Nanobody design against Darcynin

A glutamate on one of its helices, ringed by side chains of the starting nanobody, was the most distinctive residue of the site on Darcynin, a protein from Micromonosporaceae. All structures and outcomes described here were computed, and none was measured in an experiment.

Target sequence, possibly one domain of the protein: MSDFEPAVTAFILLKTNRAWLELSVPERVAAFRESVLPAIEDKAKDVRWRYYDTEFYTARVTDIWVWEARDHDAFQLVIEALRETPFWDHYFEVVEILVGVENGYAKHYGADLPMTVNA

Starting nanobody (VHH) sequence: QVQLVESGGGLAKPGGSLRLSCVATGTFDVILIAGWYRQAPGKDRELVAEITYSKKTKYADSVKGRFTISRDDAKNAVYLQMSDLKSEDTAVYYCNIGALTEEWYSASDPDYWGQGTRVTVSS

In silico complex, binder last:
Amino acid sequence: MSDFEPAVTAFILLKTNRAWLELSVPERVAAFRESVLPAIEDKAKDVRWRYYDTEFYTARVTDIWVWEARDHDAFQLVIEALRETPFWDHYFEVVEILVGVENGYAKHYGADLPMTVNA
Amino acid sequence: QVQLVESGGGLAKPGGSLRLSCVATGTFDVILIAGWYRQAPGKDRELVAEITYSKKTKYADSVKGRFTISRDDAKNAVYLQMSDLKSEDTAVYYCNIGALTEEWYSASDPDYWGQGTRVTVSS
């Protein structure tokens, strides 16, 4: 648990399309399990995700899919795989992808920050 | 919350067989990927075998043809059938699982580990 430290965090900003809204809940479950899970399984030890509903908080997007990857190769392979699923630009419009490194400032300066300089 | 219970370890003679079991319990939707790792004294933990959601398998070169990984999704169980055991197979074996831990789409976590089950191969 504590040993999974991501090299890359991606925020995939999504907006729901009509194609998704027209699916029943069982059809949505099947679509995810039949397309997304097989697409990412080869890197399942190297990535994790969390999905956020945002439609009540912002008009720009309806959902944010947050992915963390252990290394850049895992991230690239997952994104390439997701782009081949119906979730990419069919069920959801991919509005934007924001990519960053968790705590990059603190990790760079944490042990070396001169406390006397800031005080 | 996912907890893993390993069983099936023990003492075996060279050429013998053992079957390890790993049962996942708790609140989760599906096992995405599962594997068996082993660690001998003084050595790093190494991957032994891995099985994906679509049941694709991967094995360490040292165990190919002798070990078989499988999964039973109805029981949330992962198995390692070990045959033609050798003294170099002596180690503590750990089950490792990545799972969907929330609703079918909302979260995954790649890093659940069991406590380990000891396998000793000696004449």
């Amino acid at each position: 648990m504590s040993d999974f430290e991501p090299a890359v965090t991606a925020f995939i900003l999504l907006k729901t399309n009509r194609a998704w809204l027209e699916l029943s809940v069982p059809e949505r479950v099947a679509a995810f399990r039949e397309s997304v899970l097989p697409a990412i399984e080869d890197k399942a030890k190297d990535v994790r995700w969390r999905y956020y509903d945002t439609e009540f908080y912002t008009a720009r997007v309806t959902d944010i899919w947050v992915w963390e990857a252990r290394d850049h190769d895992a991230f690239q392979l997952v994104i390439e795989a997701l782009r081949e699923t119906p979730f990419w630009d069919h069920y959801f419009e991919v509005v934007e992808i924001l990519v960053g490194v968790e705590n990059g400032y603190a990790k760079h300066y944490g042990a070396d920050l001169p406390m006397t300089v800031n005080a | 919350q996912v907890q893993l219970v390993e069983s099936g370890g023990g003492l075996a003679k060279p050429g013998g067989s053992l079957r390890l079991s790993c049962v996942a319990t708790g609140t989760f939707d599906v096992i995405l990927i599962a594997g068996w790792y082993r660690q001998a004294p003084g050595k790093d933990r190494e991957l032994v075998a891995e099985i994906t959601y679509s049941k694709k398998t991967k094995y360490a070169d040292s165990v190919k043809g002798r070990f078989t990984i499988s999964r039973d999704d109805a029981k949330n169980a992962v198995y390692l059938q070990m045959s033609d055991l050798k003294s170099e197979d002596t180690a503590v074996y750990y089950c490792n699982i990545g799972a969907l831990t929330e609703e079918w789409y909302s979260a995954s976590d790649p890093d659940y580990w069991g406590q380990g089950t000891r396998v000793t191969v000696s004449s």

Numbering runs sequentially along each chain and follows no antibody scheme. The glutamate, target Glu41, was met by Thr52, Tyr53, Ser54 and Lys56 of the binder's CDR2. CDR1 lay against target Arg33, Leu37, Ala44 and Lys45, while CDR3 ran along the target strand carrying Trp49 and Tyr51. Each mutant was built on and compared with the current lead, initially the starting design.

With S54T in CDR2 and S106G in CDR3, predicted binding was improved. Thr54 kept the serine's hydrogen bonds to target Glu41 and also touched target Pro38, plausibly through its extra methyl group. Gly106 preserved the backbone pairing with target Tyr51, while neighbouring CDR3 contacts shifted. Neither mutation could be credited alone, and both were carried forward in the new lead.

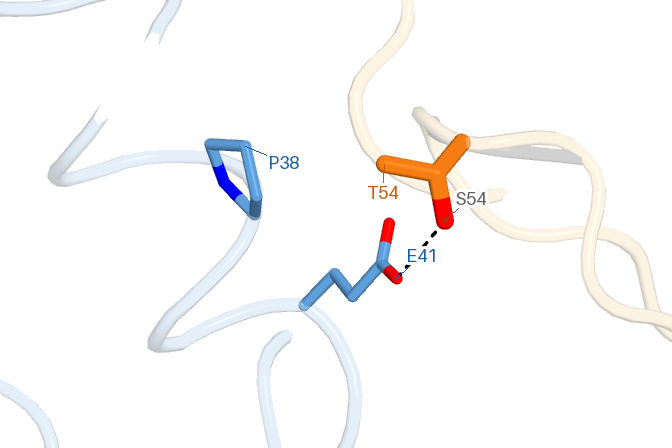
S54T beside target Pro38 and Glu41, with the old side chain gray, the new one orange and the target's residues blue. Dashes in these pictures mark polar contacts in a single prediction; the discussion ignores those that don't recur across predictions.

D29L in CDR1 and T54E in CDR2 made predicted affinity fall sharply. Binder Asp29 had formed a salt bridge with target Arg33, which leucine only grazed. Glu54 still reached target Pro38 and Glu41 but replaced a side-chain hydrogen bond with a negative charge close to that glutamate. The lost attraction, the new repulsion or both could have been responsible.

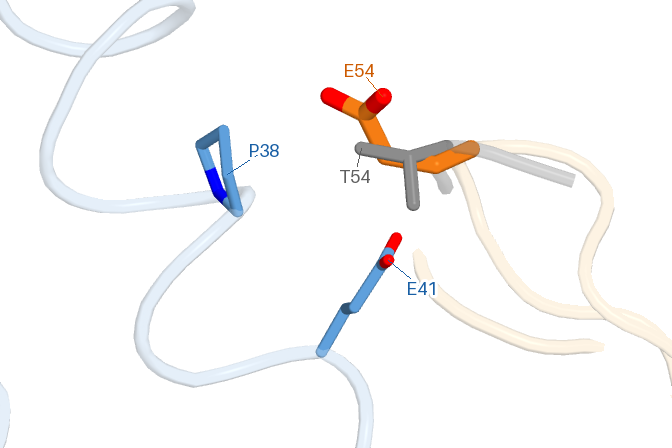
T54E with target Pro38 and Glu41.

The pairing of Y53P in CDR2 with D109S in CDR3 greatly reduced predicted binding, and the mutant could not be placed reliably on the target. Binder Tyr53 had covered target Leu37 and Pro38 and made a backbone hydrogen bond to Glu41, whereas binder Asp109 had only brushed target Arg48. Proline lacks an amide hydrogen and constrains the loop, making it the likelier cause.

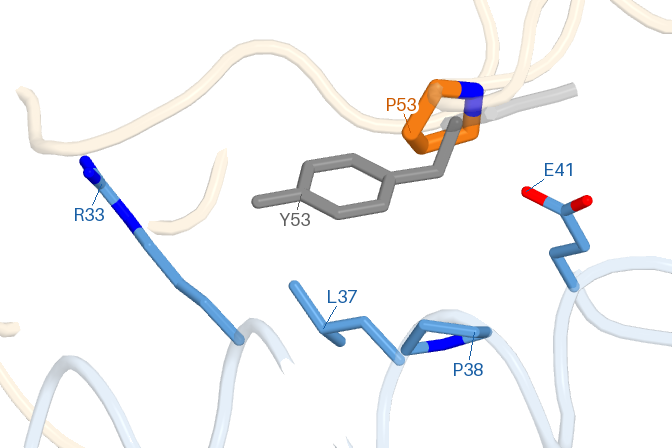
Y53P with target Arg33, Leu37, Pro38 and Glu41.

L32I in CDR1 and T52Y in CDR2 left predicted binding essentially unchanged. Ile32 occupied the same nonpolar patch as the leucine, formed by target Leu37, Ala44 and Trp49. Tyr52 stayed against target Glu41 without the threonine's hydrogen bond, and binder Tyr53 gained contact with target Arg33. That hydrogen bond therefore seemed dispensable or compensated. The lead was retained.

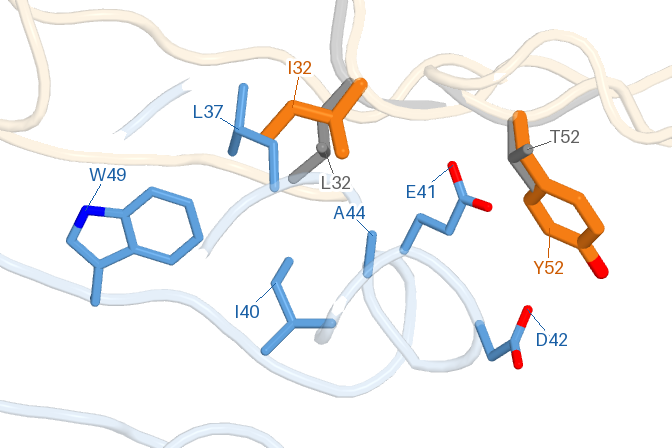
L32I and T52Y among target Leu37, Ile40, Glu41, Asp42, Ala44 and Trp49.

For Y53H with the CDR3 mutation A107W, predicted affinity fell. The smaller, more polar His53 still touched target Leu37 but lost both Pro38 and the backbone hydrogen bond to Glu41. Trp107 reached only target Arg50, as alanine had, and the binder's Trp104 and Tyr105 rearranged their contacts. Poorer seating of CDR2 was a plausible reason, though the CDR3 shift may have contributed.

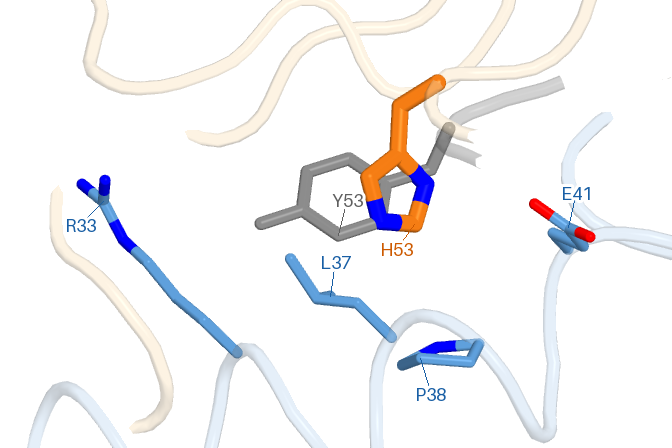
Y53H with target Arg33, Leu37, Pro38 and Glu41.

Y53I and A107E, at the same positions, reduced predicted binding. Like histidine, Ile53 kept target Leu37 while giving up Pro38 and the bond to Glu41, suggesting that hydrophobicity alone did not replace the tyrosine. Glu107 lay against target Arg50 without forming a salt bridge, despite their opposite charges. Binder Leu32 also slipped off target Ala44.

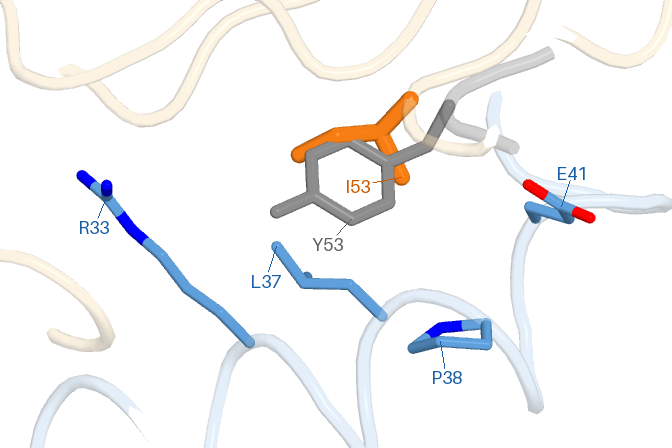
Y53I with target Arg33, Leu37, Pro38 and Glu41.

When CDR3 carried L100P and W104Y, predicted affinity stayed about level, and neither was adopted. Pro100 held on to target Trp49 but no longer reached Leu37. Tyr104 kept the tryptophan's contact with target Val29 and exchanged Val25 for Trp20. This hydrophobic region appeared to accommodate a smaller ring in a different arrangement.

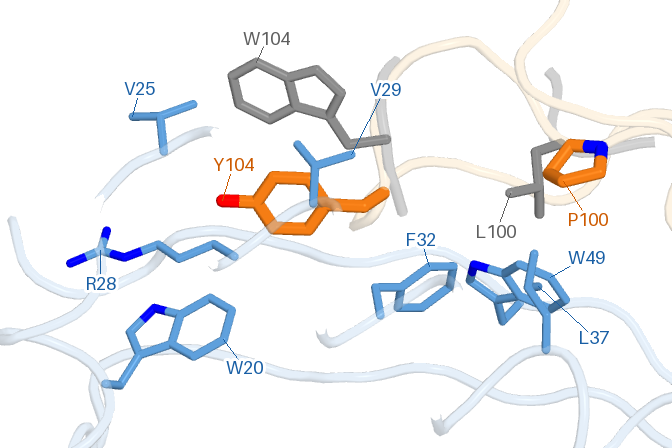
W104Y and L100P with target Trp20, Val25, Arg28, Val29, Phe32, Leu37 and Trp49.

I33V in CDR1 together with T54D brought a steep fall in predicted affinity. No dependable bound structure emerged, so any explanation rested on the lead. There, binder Ile33 leaned on target Ala44 and Lys45, which the shorter valine might reach less well. Asp54 would put a carboxylate beside target Glu41, consistent with the repulsion suspected for T54E.

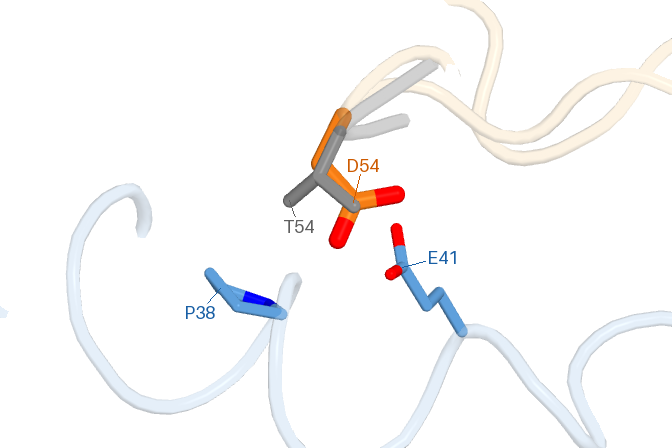
T54D laid onto the lead's pose, with target Pro38 and Glu41.

Predicted binding for Y105F plus S108R, both in CDR3, was much the same as for the lead, which stayed in place. Phe105 kept the tyrosine's contacts with target Trp20, Phe32 and Tyr51 and added Phe87 and Phe92. Arg108 preserved the backbone pairing with target Trp49, traded the serine's other hydrogen bond to that residue for one to the Ala44 backbone, and touched Arg48. The added contacts did not explain why no gain followed.

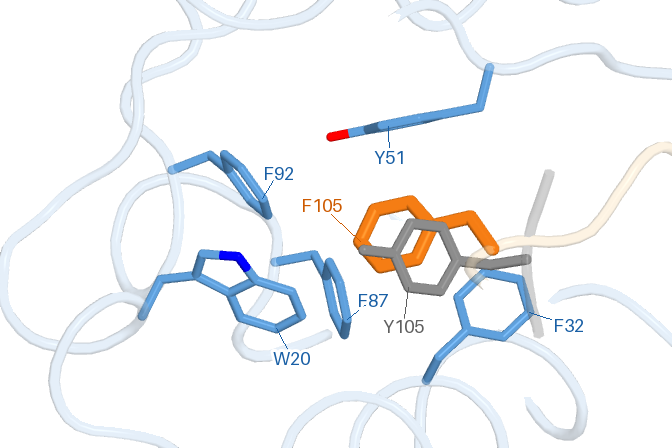
Y105F among target Trp20, Phe32, Tyr51, Phe87 and Phe92.

With E50Q in CDR2 and N96V in CDR3, predicted binding was severely reduced, and the model found no convincing placement. Both original residues had only skimmed target Lys45 in the lead, so direct contacts explained little. Removing a negative charge and a polar amide near that lysine may have mattered, as may a change in how the loops were supported.

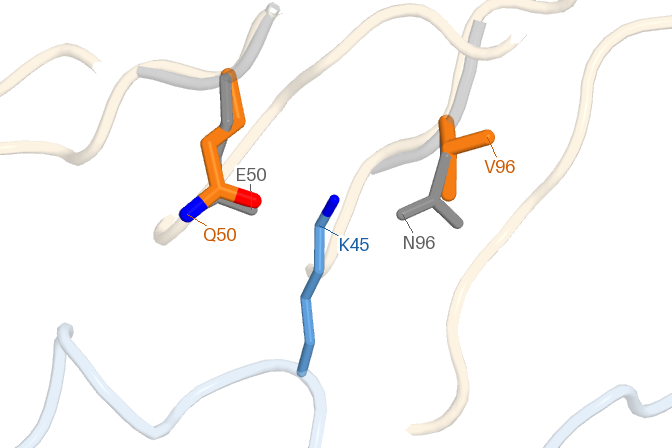
N96V and E50Q laid onto the lead's pose, with target Lys45.

Combining L32G in CDR1 with K56R in CDR2 lowered predicted affinity drastically and left the binding geometry uncertain. Glycine removed the side chain that had covered target Leu37, Ala44 and Trp49, and probably loosened the loop. Arginine kept the charge with which binder Lys56 had bridged target Glu41 and Asp42, but in a bulkier form. The glycine seemed the greater disruption, although neither was tested alone.

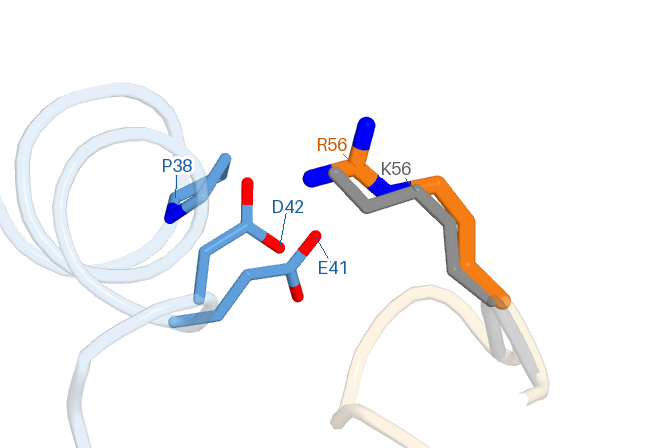
K56R laid onto the lead's pose, with target Pro38, Glu41 and Asp42.

The CDR3 mutations W104F and P110R produced no clear change in predicted binding and were not kept. Phe104 left target Val25 and Val29 for the aromatic Trp20, Phe32 and Tyr51. Binder Pro110 had rested on target Phe4, Lys45, Val47 and Arg48, whereas arginine merely grazed Ser2. Binder Gly106 also lost its pairing with target Tyr51. The contacts did not reveal why these losses cost so little.

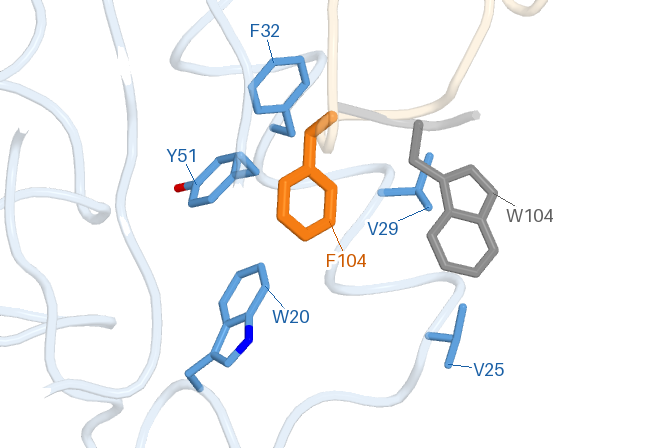
W104F with target Trp20, Val25, Val29, Phe32 and Tyr51.

In the mutant bearing L32I and Y105S, predicted affinity held roughly steady, so the lead stood. Ile32 again covered target Leu37, Ala44 and Trp49, this time touching Glu41 too. Ser105 lost target Trp20 and Tyr51 but retained Phe32 and the backbone hydrogen bond to Trp49. The main chain at this position may thus have mattered more than the ring.

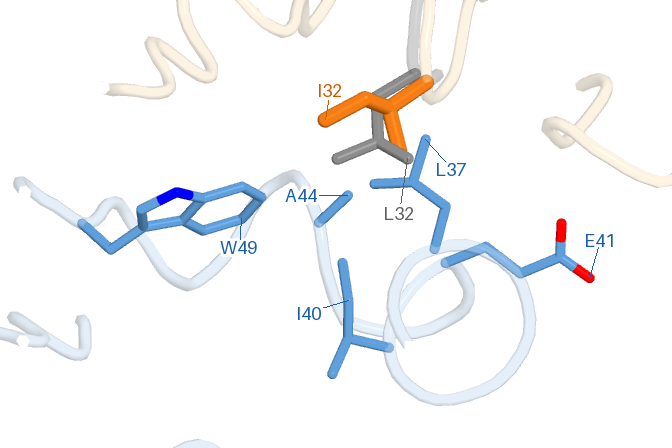
L32I with target Leu37, Ile40, Glu41, Ala44 and Trp49.

Y53T with Y105D reduced predicted binding by a wide margin. Thr53 hydrogen-bonded to target Glu41 but left Leu37 and Pro38, and the neighbouring binder Thr54 lost Pro38 and its backbone bond to Glu41. Asp105 kept only a faint contact with target Tyr51 and, unlike serine, lost the bond to Trp49. A charge probably suited this aromatic cluster poorly, but CDR2 was disturbed as well.

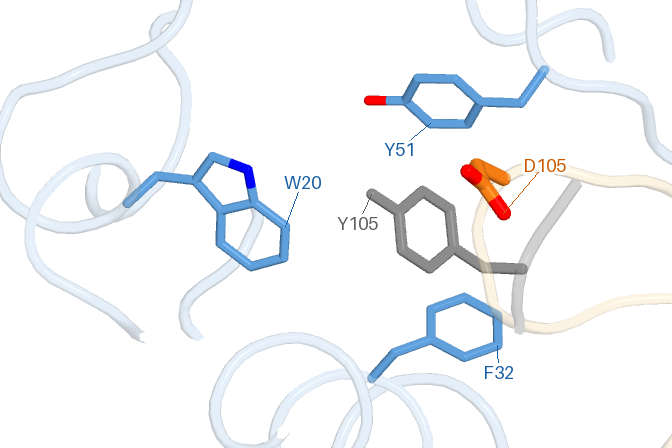
Y105D with target Trp20, Phe32 and Tyr51.

After T54N in CDR2 and E102D in CDR3, predicted affinity fell. Asn54 kept the hydrogen bonds to target Glu41 but missed Pro38, and binder Tyr53 lost Pro38 and its backbone bond to Glu41. The shorter Asp102 gave up the glutamate's salt bridge with target Arg50. A new bridge between binder Asp109 and target Arg48 apparently did not make up for these losses.

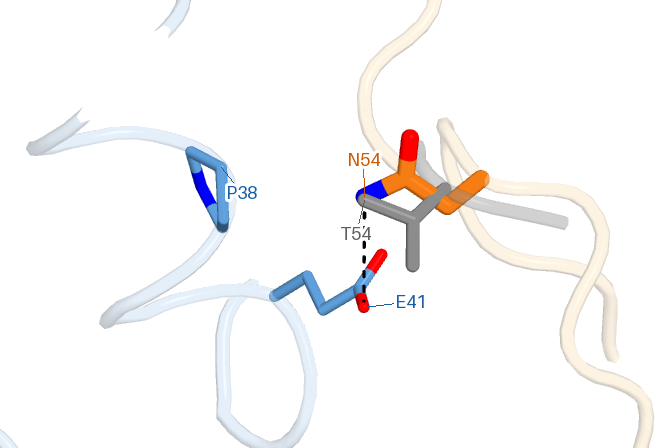
T54N with target Pro38 and Glu41.

L100V and D109N, both in CDR3, improved predicted binding. Val100 retained the leucine's contacts with target Leu37 and Trp49. Asn109 made no lasting target contact where aspartate had brushed Arg48, but the adjacent binder Pro110 gained a backbone hydrogen bond to target Lys45. The loop may have settled more favorably, through either mutation or both. Both were carried forward.

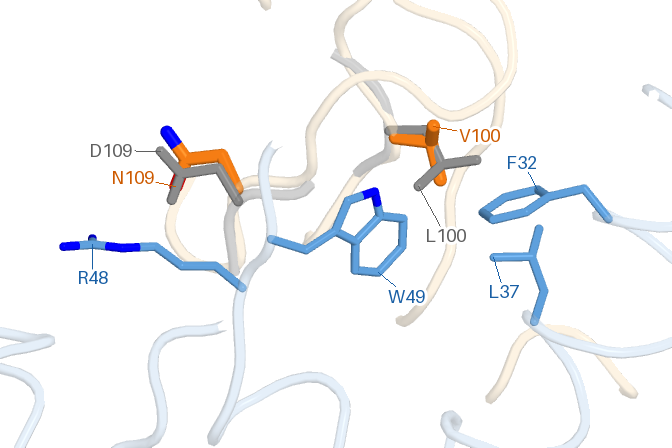
L100V and D109N with target Phe32, Leu37, Arg48 and Trp49.

That mutant, carrying S54T, L100V, S106G and D109N, was the best design overall. Its predicted binding was greatly improved over the start, although its modelled interface was only moderately confident.

Final sequence: QVQLVESGGGLAKPGGSLRLSCVATGTFDVILIAGWYRQAPGKDRELVAEITYTKKTKYADSVKGRFTISRDDAKNAVYLQMSDLKSEDTAVYYCNIGAVTEEWYGASNPDYWGQGTRVTVSS

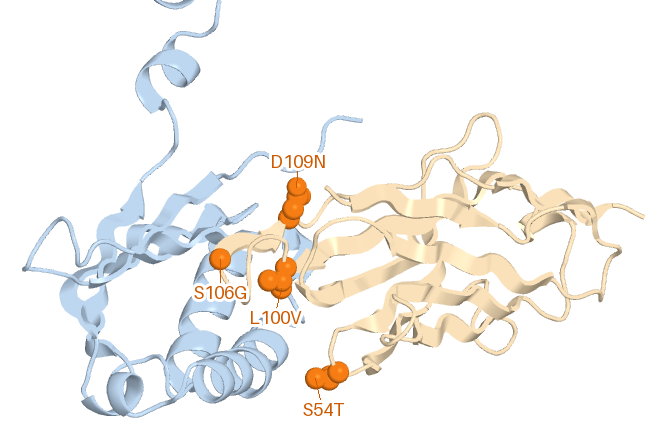
The whole final complex, with the target pale blue, the binder pale orange and the side chains that differ from the start as orange spheres.

Because mutations came in pairs, preferences at single positions remained inferences. Around target Glu41, the predictions favored a CDR2 with tyrosine at 53 covering Leu37 and Pro38, threonine at 54 offering both a hydrogen bond and nonpolar contact, and lysine at 56 bridging Glu41 and Asp42. In CDR1 they favored leucine or isoleucine at 32 over target Leu37, Ala44 and Trp49, with Ile33 retained and Asp29 facing target Arg33.

In CDR3, the predictions favored backbone pairing with target Trp49 and Tyr51 through binder positions 105, 106 and 108, a compact hydrophobic residue at 100, and valine there combined with asparagine at 109. Position 104 accepted each aromatic residue tried, and 105 tolerated tyrosine, phenylalanine or serine. The changes to avoid, judged by predicted affinity, were acids at binder positions 54 and 105, replacement of Tyr53, glycine at 32, and joint loss of the binder's Glu50 and Asn96 near target Lys45.